Side-chain substitutions in a minibinder against QueE

This site posed a familiar chemical problem: how to cover exposed leucines and prolines while accommodating the glutamates and arginines scattered around them. The target was 7-carboxy-7-deazaguanine synthase (QueE) from Hyperthermus butylicus, and the binder was a helical protein of 99 residues. Nothing was tested at the bench, so every structure and every effect on binding is a computed prediction.

Target sequence: MSRSARRKTSALNTVLRVVEVFASIQGEGPFTGTYSVFVRLAGCNLRCPFCDTRYAWSLEAGKPLGVEELVEEIARYEPSLVVITGGEPLLQRHPLNSLVEGLESLGLRVQLETNGILPAPARDEQLWRVYHVVSPKDVPVRVPGAKLHPSWVDYARATGRAWFKFLVANEQHVREVAEYVAKLGIPRSRVYIMPLTPEKLDMKELLELHSRIASLAVKWRLNFSPRLHLLVQLP

Starting binder: SEFLRLAKIYQRAAERALRKGDYEKAIYYLYLVAELAEEKGDLELAIEYLEKAAEIAQRANLRELEARVYELLARVYEALGDKEKAEEYRRKAEEIREG

In silico complex, binder last:
């Protein structure tokens, strides 16, 4: 290989620990229904009892992939949206910024999913320019250690590129969400409530849970997020 | 009714979690059943499910979750008007958090 090719490979020697890459639809939040490629990064700073992706908790669950190789793999799917999720993707913040740079250089649109414990992107980060769906786990579901970093509210106000999505099971939870977002100054247009959905529900149970939470969203004038991929049986 | 169907969804989820030995998930779903009962105004049913959650947390040696369940029991007993039981459970939770 030429010196230029070896230097390019060395300069792109940033590595992400990746659990899986797959195509599906975005089933949740503001981009529901979009043809997407999901990149699930290893590692999480929480152990939520209701987590449906426990296999991504450990950093060792991920396989090391170079950022350039990963960009090429993602591009072959021709996605309308690239969804970076995990575990908690911001645990791999430095190489993640490199991935975002590569994806944006190809004109690919990126959305990050985060529990919001780590700070929002700074203005000089590549992550500053992508979309974020922030899912706080302190209210109403009360996972220990899950406090939302206040910079996410400032980021949302400054950029318009963040939405807040909350798992709820009942009206008391929705009331708590409403109080929480009002206290933080998060406008209702940026807030989604989503059914806290146990594993192995049949279709009737899924629809009943969706119907209840959707009715509460209307009552409380909040946006509703489905778990559309569960309703249509996609990953 | 809608309440009964939703409560059964989380109750069955708790039972499935118990069979798999996932005690944290089971306790969490029992919390949700208790909250639904409380929303309906059935405080005695809420206590029943929270006491079951406490027993599971205690037997599984999940001290932090046990303390949280005691805090919930205290709140529900306060709402029921039983101040003695409410204070008893507050003390139990504090004892766990102090060591």
């Amino acid at each position: 290989m030429s010196r230029s090719a070896r230097r390019k490979t060395s300069a792109l020697n940033t590595v992400l620990r990746v659990v899986e890459v797959f195509a599906s639809i975005q089933g949740e939040g503001p981009f529901t229904g979009t043809y997407s490629v999901f990149v699930r990064l290893a590692g999480c700073n929480l152990r939520c009892p209701f987590c449906d992706t426990r296999y991504a908790w450990s950093l060792e669950a991920g396989k090391p992939l170079g950022v350039e190789e990963l960009v090429e793999e993602i591009a072959r799917y021709e996605p309308s949206l690239v969804v970076i999720t995990g575990g908690e993707p911001l645990l791999q913040r430095h190489p993640l910024n490199s991935l975002v740079e590569g994806l944006e250089s190809l004109g690919l649109r990126v959305q990050l999913e985060t529990n919001g414990i780590l700070p929002a992107p700074a203005r000089d980060e590549q992550l500053w320019r992508v979309y974020h769906v922030v899912s706080p786990k302190d209210v109403p579901v009360r996972v220990p250690g899950a406090k939302l970093h206040p910079s996410w509210v400032d980021y949302a106000r400054a950029t318009g590129r963040a939405w807040f999505k909350f798992l709820v099971a009942n009206e008391q939870h929705v009331r708590e969400v409403a109080e929480y977002v009002a206290k933080l100054g998060i406008p209702r247009s940026r807030v989604y409530i989503m059914p806290l959905t146990p594993e192995k529900l049949d279709m009737k149970e899924l629809l009943e849970l969706h119907s209840r939470i959707a009715s509460l969203a209307v009552k409380w004038r909040l946006n509703f997020s489905p778990r559309l991929h569960l309703l249509v049986q996609l990953p | 009714s809608e309440f009964l169907r939703l409560a059964k969804i989380y109750q069955r989820a708790a039972e499935r979690a118990l069979r798999k030995g996932d005690y944290e998930k089971a306790i969490y779903y029992l919390y949700l059943v208790a909250e639904l009962a409380e929303e309906k105004g059935d405080l005695e049913l809420a206590i029943e499910y929270l006491e079951k959650a406490a027993e599971i947390a205690q037997r599984a040696n999940l001290r932090e979750l046990e303390a949280r369940v005691y805090e919930l029991l205290a709140r529900v007993y306060e709402a029921l008007g039983d101040k003695e039981k409410a204070e008893e459970y507050r003390r139990k939770a504090e004892e766990i958090r102090e060591g």

Each variant was made from the best design so far. Residues belong to the binder unless identified as the target's.

In the Glu2Asp/Ile27Val/Glu38Leu variant, the predicted interaction with the target was slightly strengthened. Glu2, on helix 1, had formed a salt bridge with target Arg212, which the shorter aspartate hardly reached. Positions 27 and 38, on helix 2, had no lasting contact with the target, although Glu24 picked up contacts with target Pro49 and Arg54. No single substitution could be credited, and all three were carried forward.

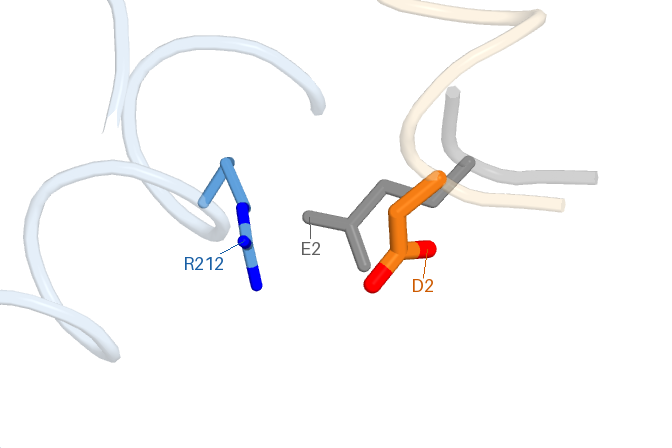
Glu2Asp beside target Arg212, with the old side chain in gray, the new one in orange and the target in blue. Throughout, dashed lines are the polar contacts of just the one model drawn; the discussion ignores those that don't recur across predictions.

Asp2Glu/Leu36Phe, when placed in the best design so far, shifted predicted binding slightly for the worse. The restored glutamate only grazed target Arg212, and Phe36 on helix 2 lay against target Asn170 as leucine had. Nearby, Glu39 lost its hydrogen bond to the backbone of target Glu171, so the bulkier ring may have disturbed this polar patch. The variant was dropped.

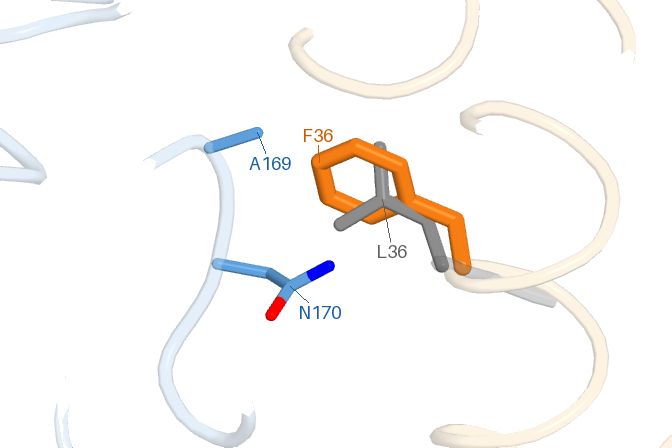
Leu36Phe with target Ala169 and Asn170.

The binder with Asp2Glu/Tyr31Phe was predicted to be comparable to the best design so far. Glu2 rested against target Arg212 without a salt bridge, and position 31 on helix 2 did not engage the target with or without its hydroxyl. Glu24 and Lys25 lost contacts with target Arg54 at no evident cost. Neither substitution was kept.

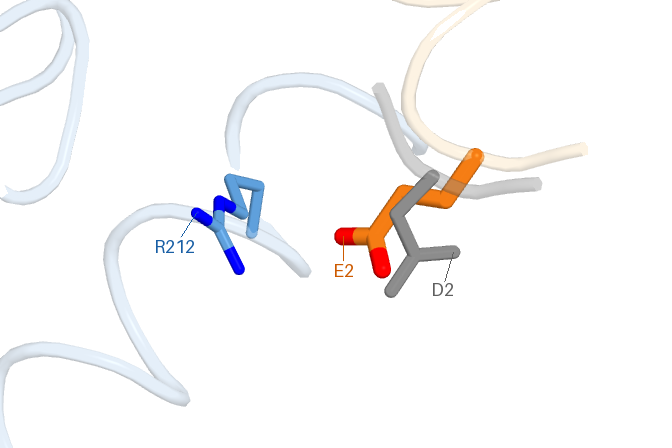
Asp2Glu with target Arg212.

As a variant of the best design so far, Asp2Glu/Glu78Arg was a slightly stronger predicted binder. This time Glu2 did form the salt bridge with target Arg212, while position 78 on helix 4 had no direct partner. The extra reach of glutamate may have helped, but the same substitution had brought no gain in other company. Both were carried forward.

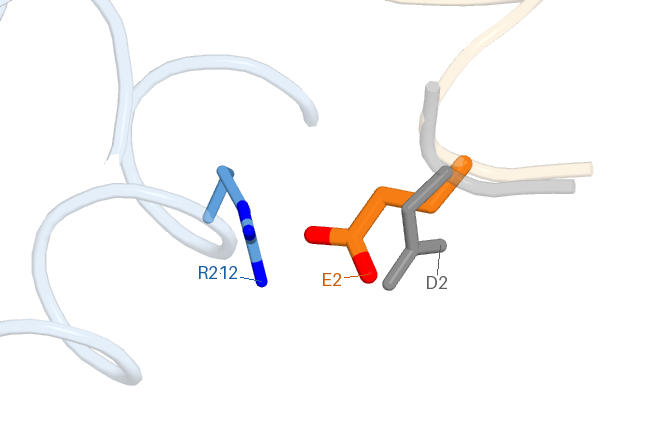
Asp2Glu alongside target Arg212.

In the Leu72Met/Arg78Glu variant, the modelled interaction was preserved. Neither helix 4 position touched the target consistently before or after, which suggested that the charge at 78 mattered little. The design stayed as it was.

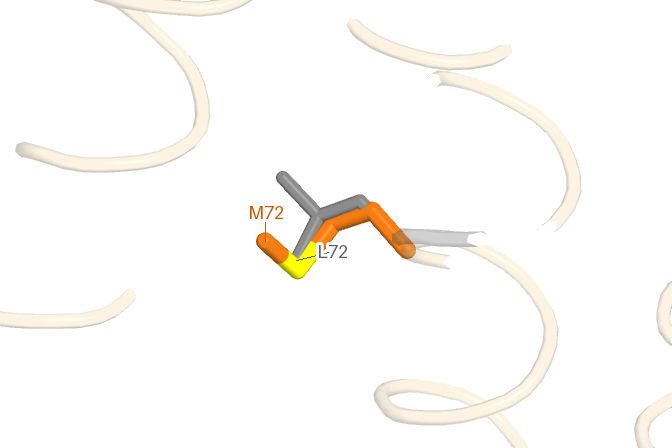
Leu72Met, with no target residue near enough to draw.

Placing Ile9Val/Arg78Glu in the best design so far shifted predicted binding unfavorably. Ile9 on helix 1 sat against target Leu201 and Glu205, and valine kept both neighbors with one carbon fewer. Since Arg78Glu had just been tolerated, thinner nonpolar packing was the likelier cause, at least in this background. The pair was discarded.

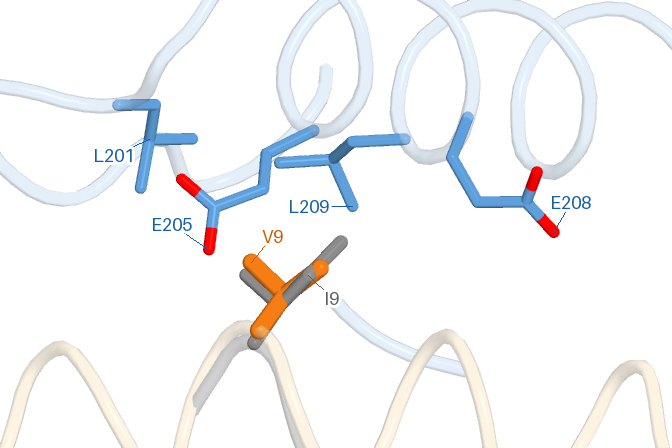
Ile9Val among target Leu201, Glu205, Glu208 and Leu209.

The binder with Arg5Lys/Arg78Glu came out comparable in the predictions. Lys5 on helix 1 still leaned on target Glu208 but lacked the salt bridge that arginine had made, while Leu36 gained contact with target Asn170. That ion pair appeared dispensable, as solvent-exposed ones often are. The variant was not adopted.

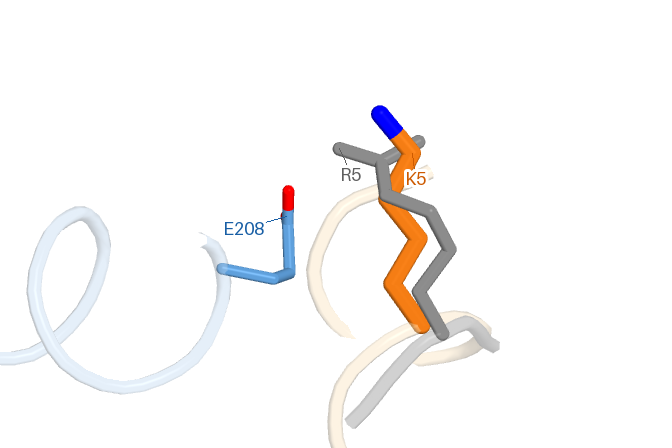
Arg5Lys with target Glu208.

Lys20Arg/Glu24Asp/Glu71Asp was a stronger predicted binder than the best design so far. Glu24 had by now been only brushing target Pro49 and Arg54, whereas Asp24 settled against the proline and formed a salt bridge with the arginine, which Asp22 gave up. The shorter side chain plausibly placed its carboxylate better. Arg20 on helix 1 kept lysine's salt bridge with target Glu199, and position 71 on helix 4 made no persistent contact. All three were carried forward, their separate shares unresolved.

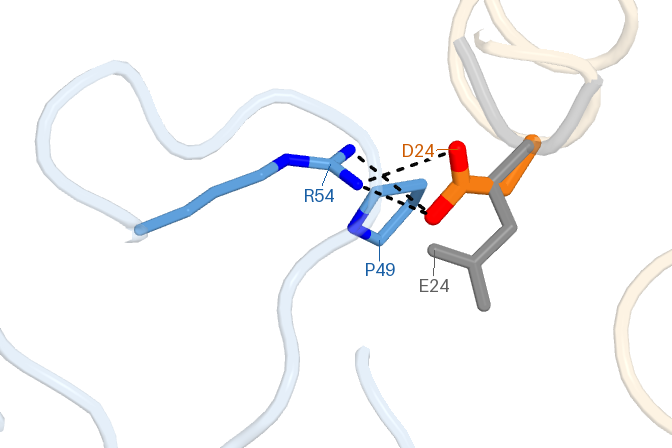
Glu24Asp with target Pro49 and Arg54.

In the Leu6Met/Ile9Val/Asp24Glu/Glu35Tyr/Arg68Glu variant, the predicted interaction was greatly weakened. Met6 and Val9 kept their packing partners along helix 1, but several polar contacts disappeared. Tyr35 on helix 2 exchanged glutamate's hydrogen bonds to target Asn170 and His173 for one to target Glu176. Glu68 on helix 4 could not donate arginine's hydrogen bonds to the backbone of target Val141 and Arg142, and the salt bridges from positions 2, 20 and 24 were lost. The damage was probably cumulative, and nothing was kept.

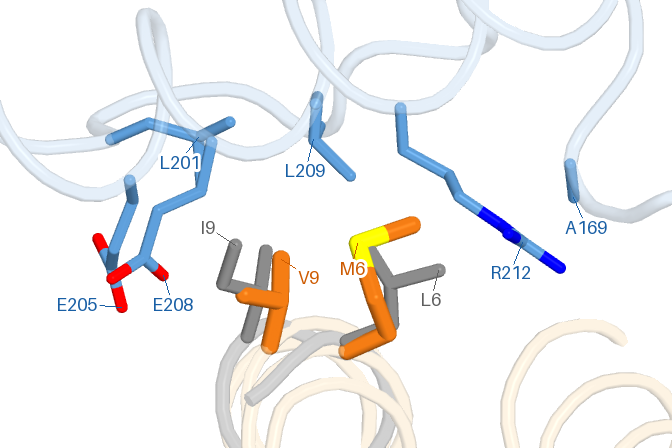
Ile9Val and Leu6Met with target Ala169, Leu201, Glu205, Glu208, Leu209 and Arg212.

Arg20Lys/Asp24Glu/Arg78Glu, introduced into the best design so far, moved computed binding in an unfavorable direction. Lys20 still paired with target Glu199, but Glu24 drew back from target Pro49 and ceded target Arg54 to Asp22. Position 78 remained uninvolved. This supported a preference for aspartate at 24 without separating it from the change at 20. The variant was dropped.

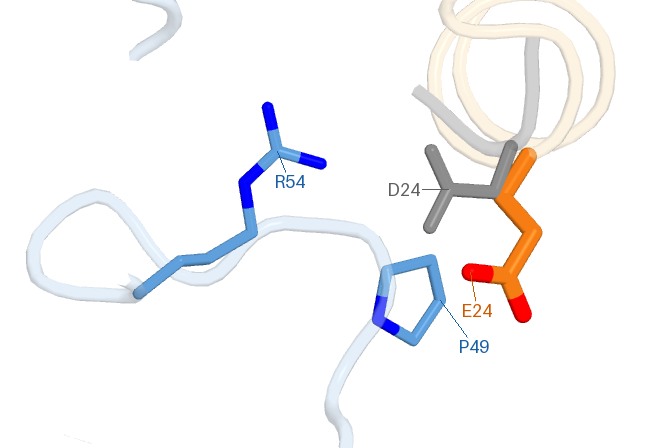
Asp24Glu with target Pro49 and Arg54.

The binder with Leu6Ile/Leu18Lys/Leu38Glu/Arg68Leu/Arg78Glu was predicted to be stronger than the best design so far. Ile6 stayed on target Leu209 and traded target Arg212 for target Glu208. Ile9 and Tyr10 now also reached that leucine, suggesting a tighter nonpolar cluster. Leu68 lay against target Arg142 without arginine's backbone hydrogen bonds, while Tyr28 gained one to target Val141. Positions 18, 38 and 78 had no regular target partner. All five were carried forward, and the credit belonged to the set.

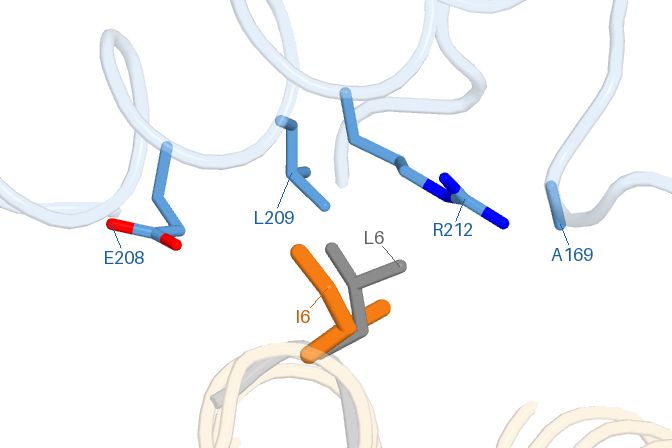
Leu6Ile with target Ala169, Glu208, Leu209 and Arg212.

As a variant of this new design, Ile9Val was predicted to bind equally well. Valine lost touch with target Glu208 but retained the target's Leu201, Glu205 and Leu209, and Ile6 gained target Arg212. The rearranged packing may have cushioned a substitution that had earlier accompanied losses. Ile9 stayed.

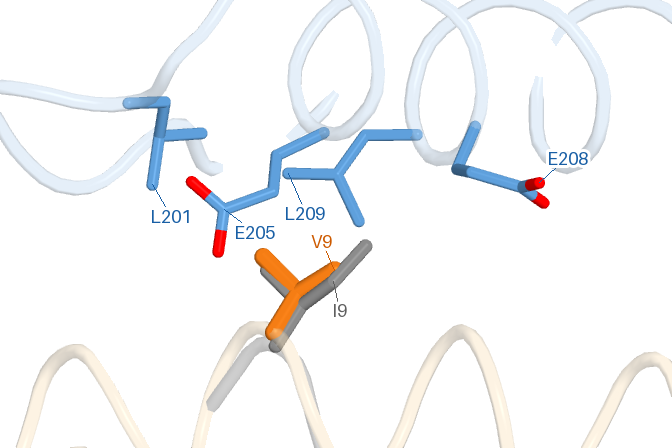
Ile9Val with target Leu201, Glu205, Glu208 and Leu209.

In the Tyr10Val variant, the modelled interaction was preserved. The helix 1 tyrosine had touched the target's Ala169, Pro198 and Leu209 and hydrogen-bonded to the backbone of target Leu196. Valine maintained none of this. Arg75 gained a hydrogen bond to target Gln172, but the contacts did not really explain the tolerance. Tyr10 was retained.

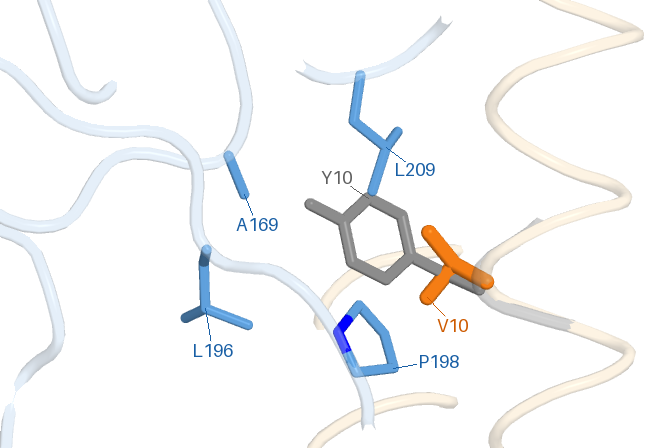
Tyr10Val with target Ala169, Leu196, Pro198 and Leu209.

Lys18Met/Arg20Lys/Glu64Gln, when placed in the best design so far, left predicted binding where it was. Position 18 on helix 1 still had no stable target contact, Lys20 kept the salt bridge with target Glu199, and Gln64 on helix 4 rested on target Pro144 as glutamate had. Either positive side chain seemed adequate at 20, which pointed further toward position 24 in the earlier results. These substitutions were not kept.

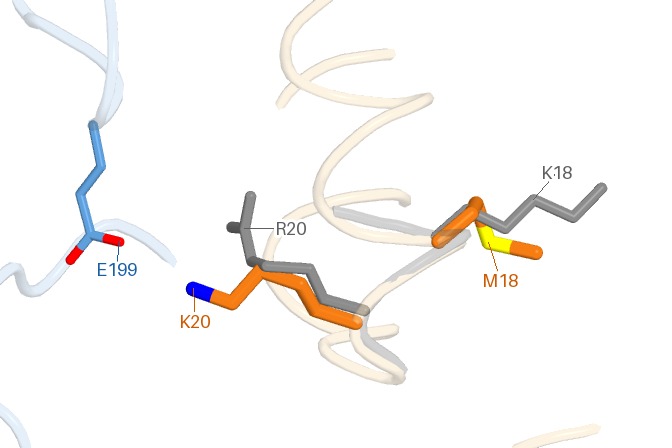
Arg20Lys and Lys18Met, with target Glu199.

The best design overall was the one produced by Leu6Ile/Leu18Lys/Leu38Glu/Arg68Leu/Arg78Glu. After reversions, it differed from the start by Leu6Ile/Leu18Lys/Lys20Arg/Glu24Asp/Ile27Val/Arg68Leu/Glu71Asp. It was predicted to bind far better than the starting design, and its interface was modelled with confidence.

Final binder: SEFLRIAKIYQRAAERAKRRGDYDKAVYYLYLVAELAEEKGDLELAIEYLEKAAEIAQRANLRELEALVYDLLARVYEALGDKEKAEEYRRKAEEIREG

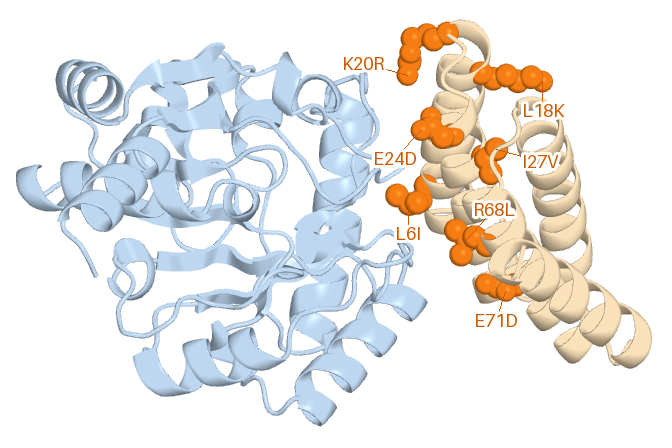
The final complex, with the target in pale blue, the binder in pale orange and side chains that differ from the start as orange spheres.

For this target, the predictions favored a nonpolar center bordered by well-placed polar groups. Isoleucines at 6 and 9 covered target Leu209, Tyr28 lay on the target's Pro49 and Phe50, and Leu32 met the target's Ala169 and Leu196, though positions 28 and 32 were never varied. Around them, the favored design had a short acid at 24 for target Arg54, a positive side chain at 20 for target Glu199, a hydrogen-bonding glutamate at 35 for the target's Asn170 and His173, and leucine at 68 against target Arg142. The Tyr10 ring and the salt bridges from positions 2 and 5 seemed less important than they looked.

The predictions argued for caution with glutamate at 24, aromatic rings at 35 or 36 and an acid at 68, although each was judged only alongside other substitutions. Valine at 9 appeared to depend on its surroundings, which made isoleucine the safer choice.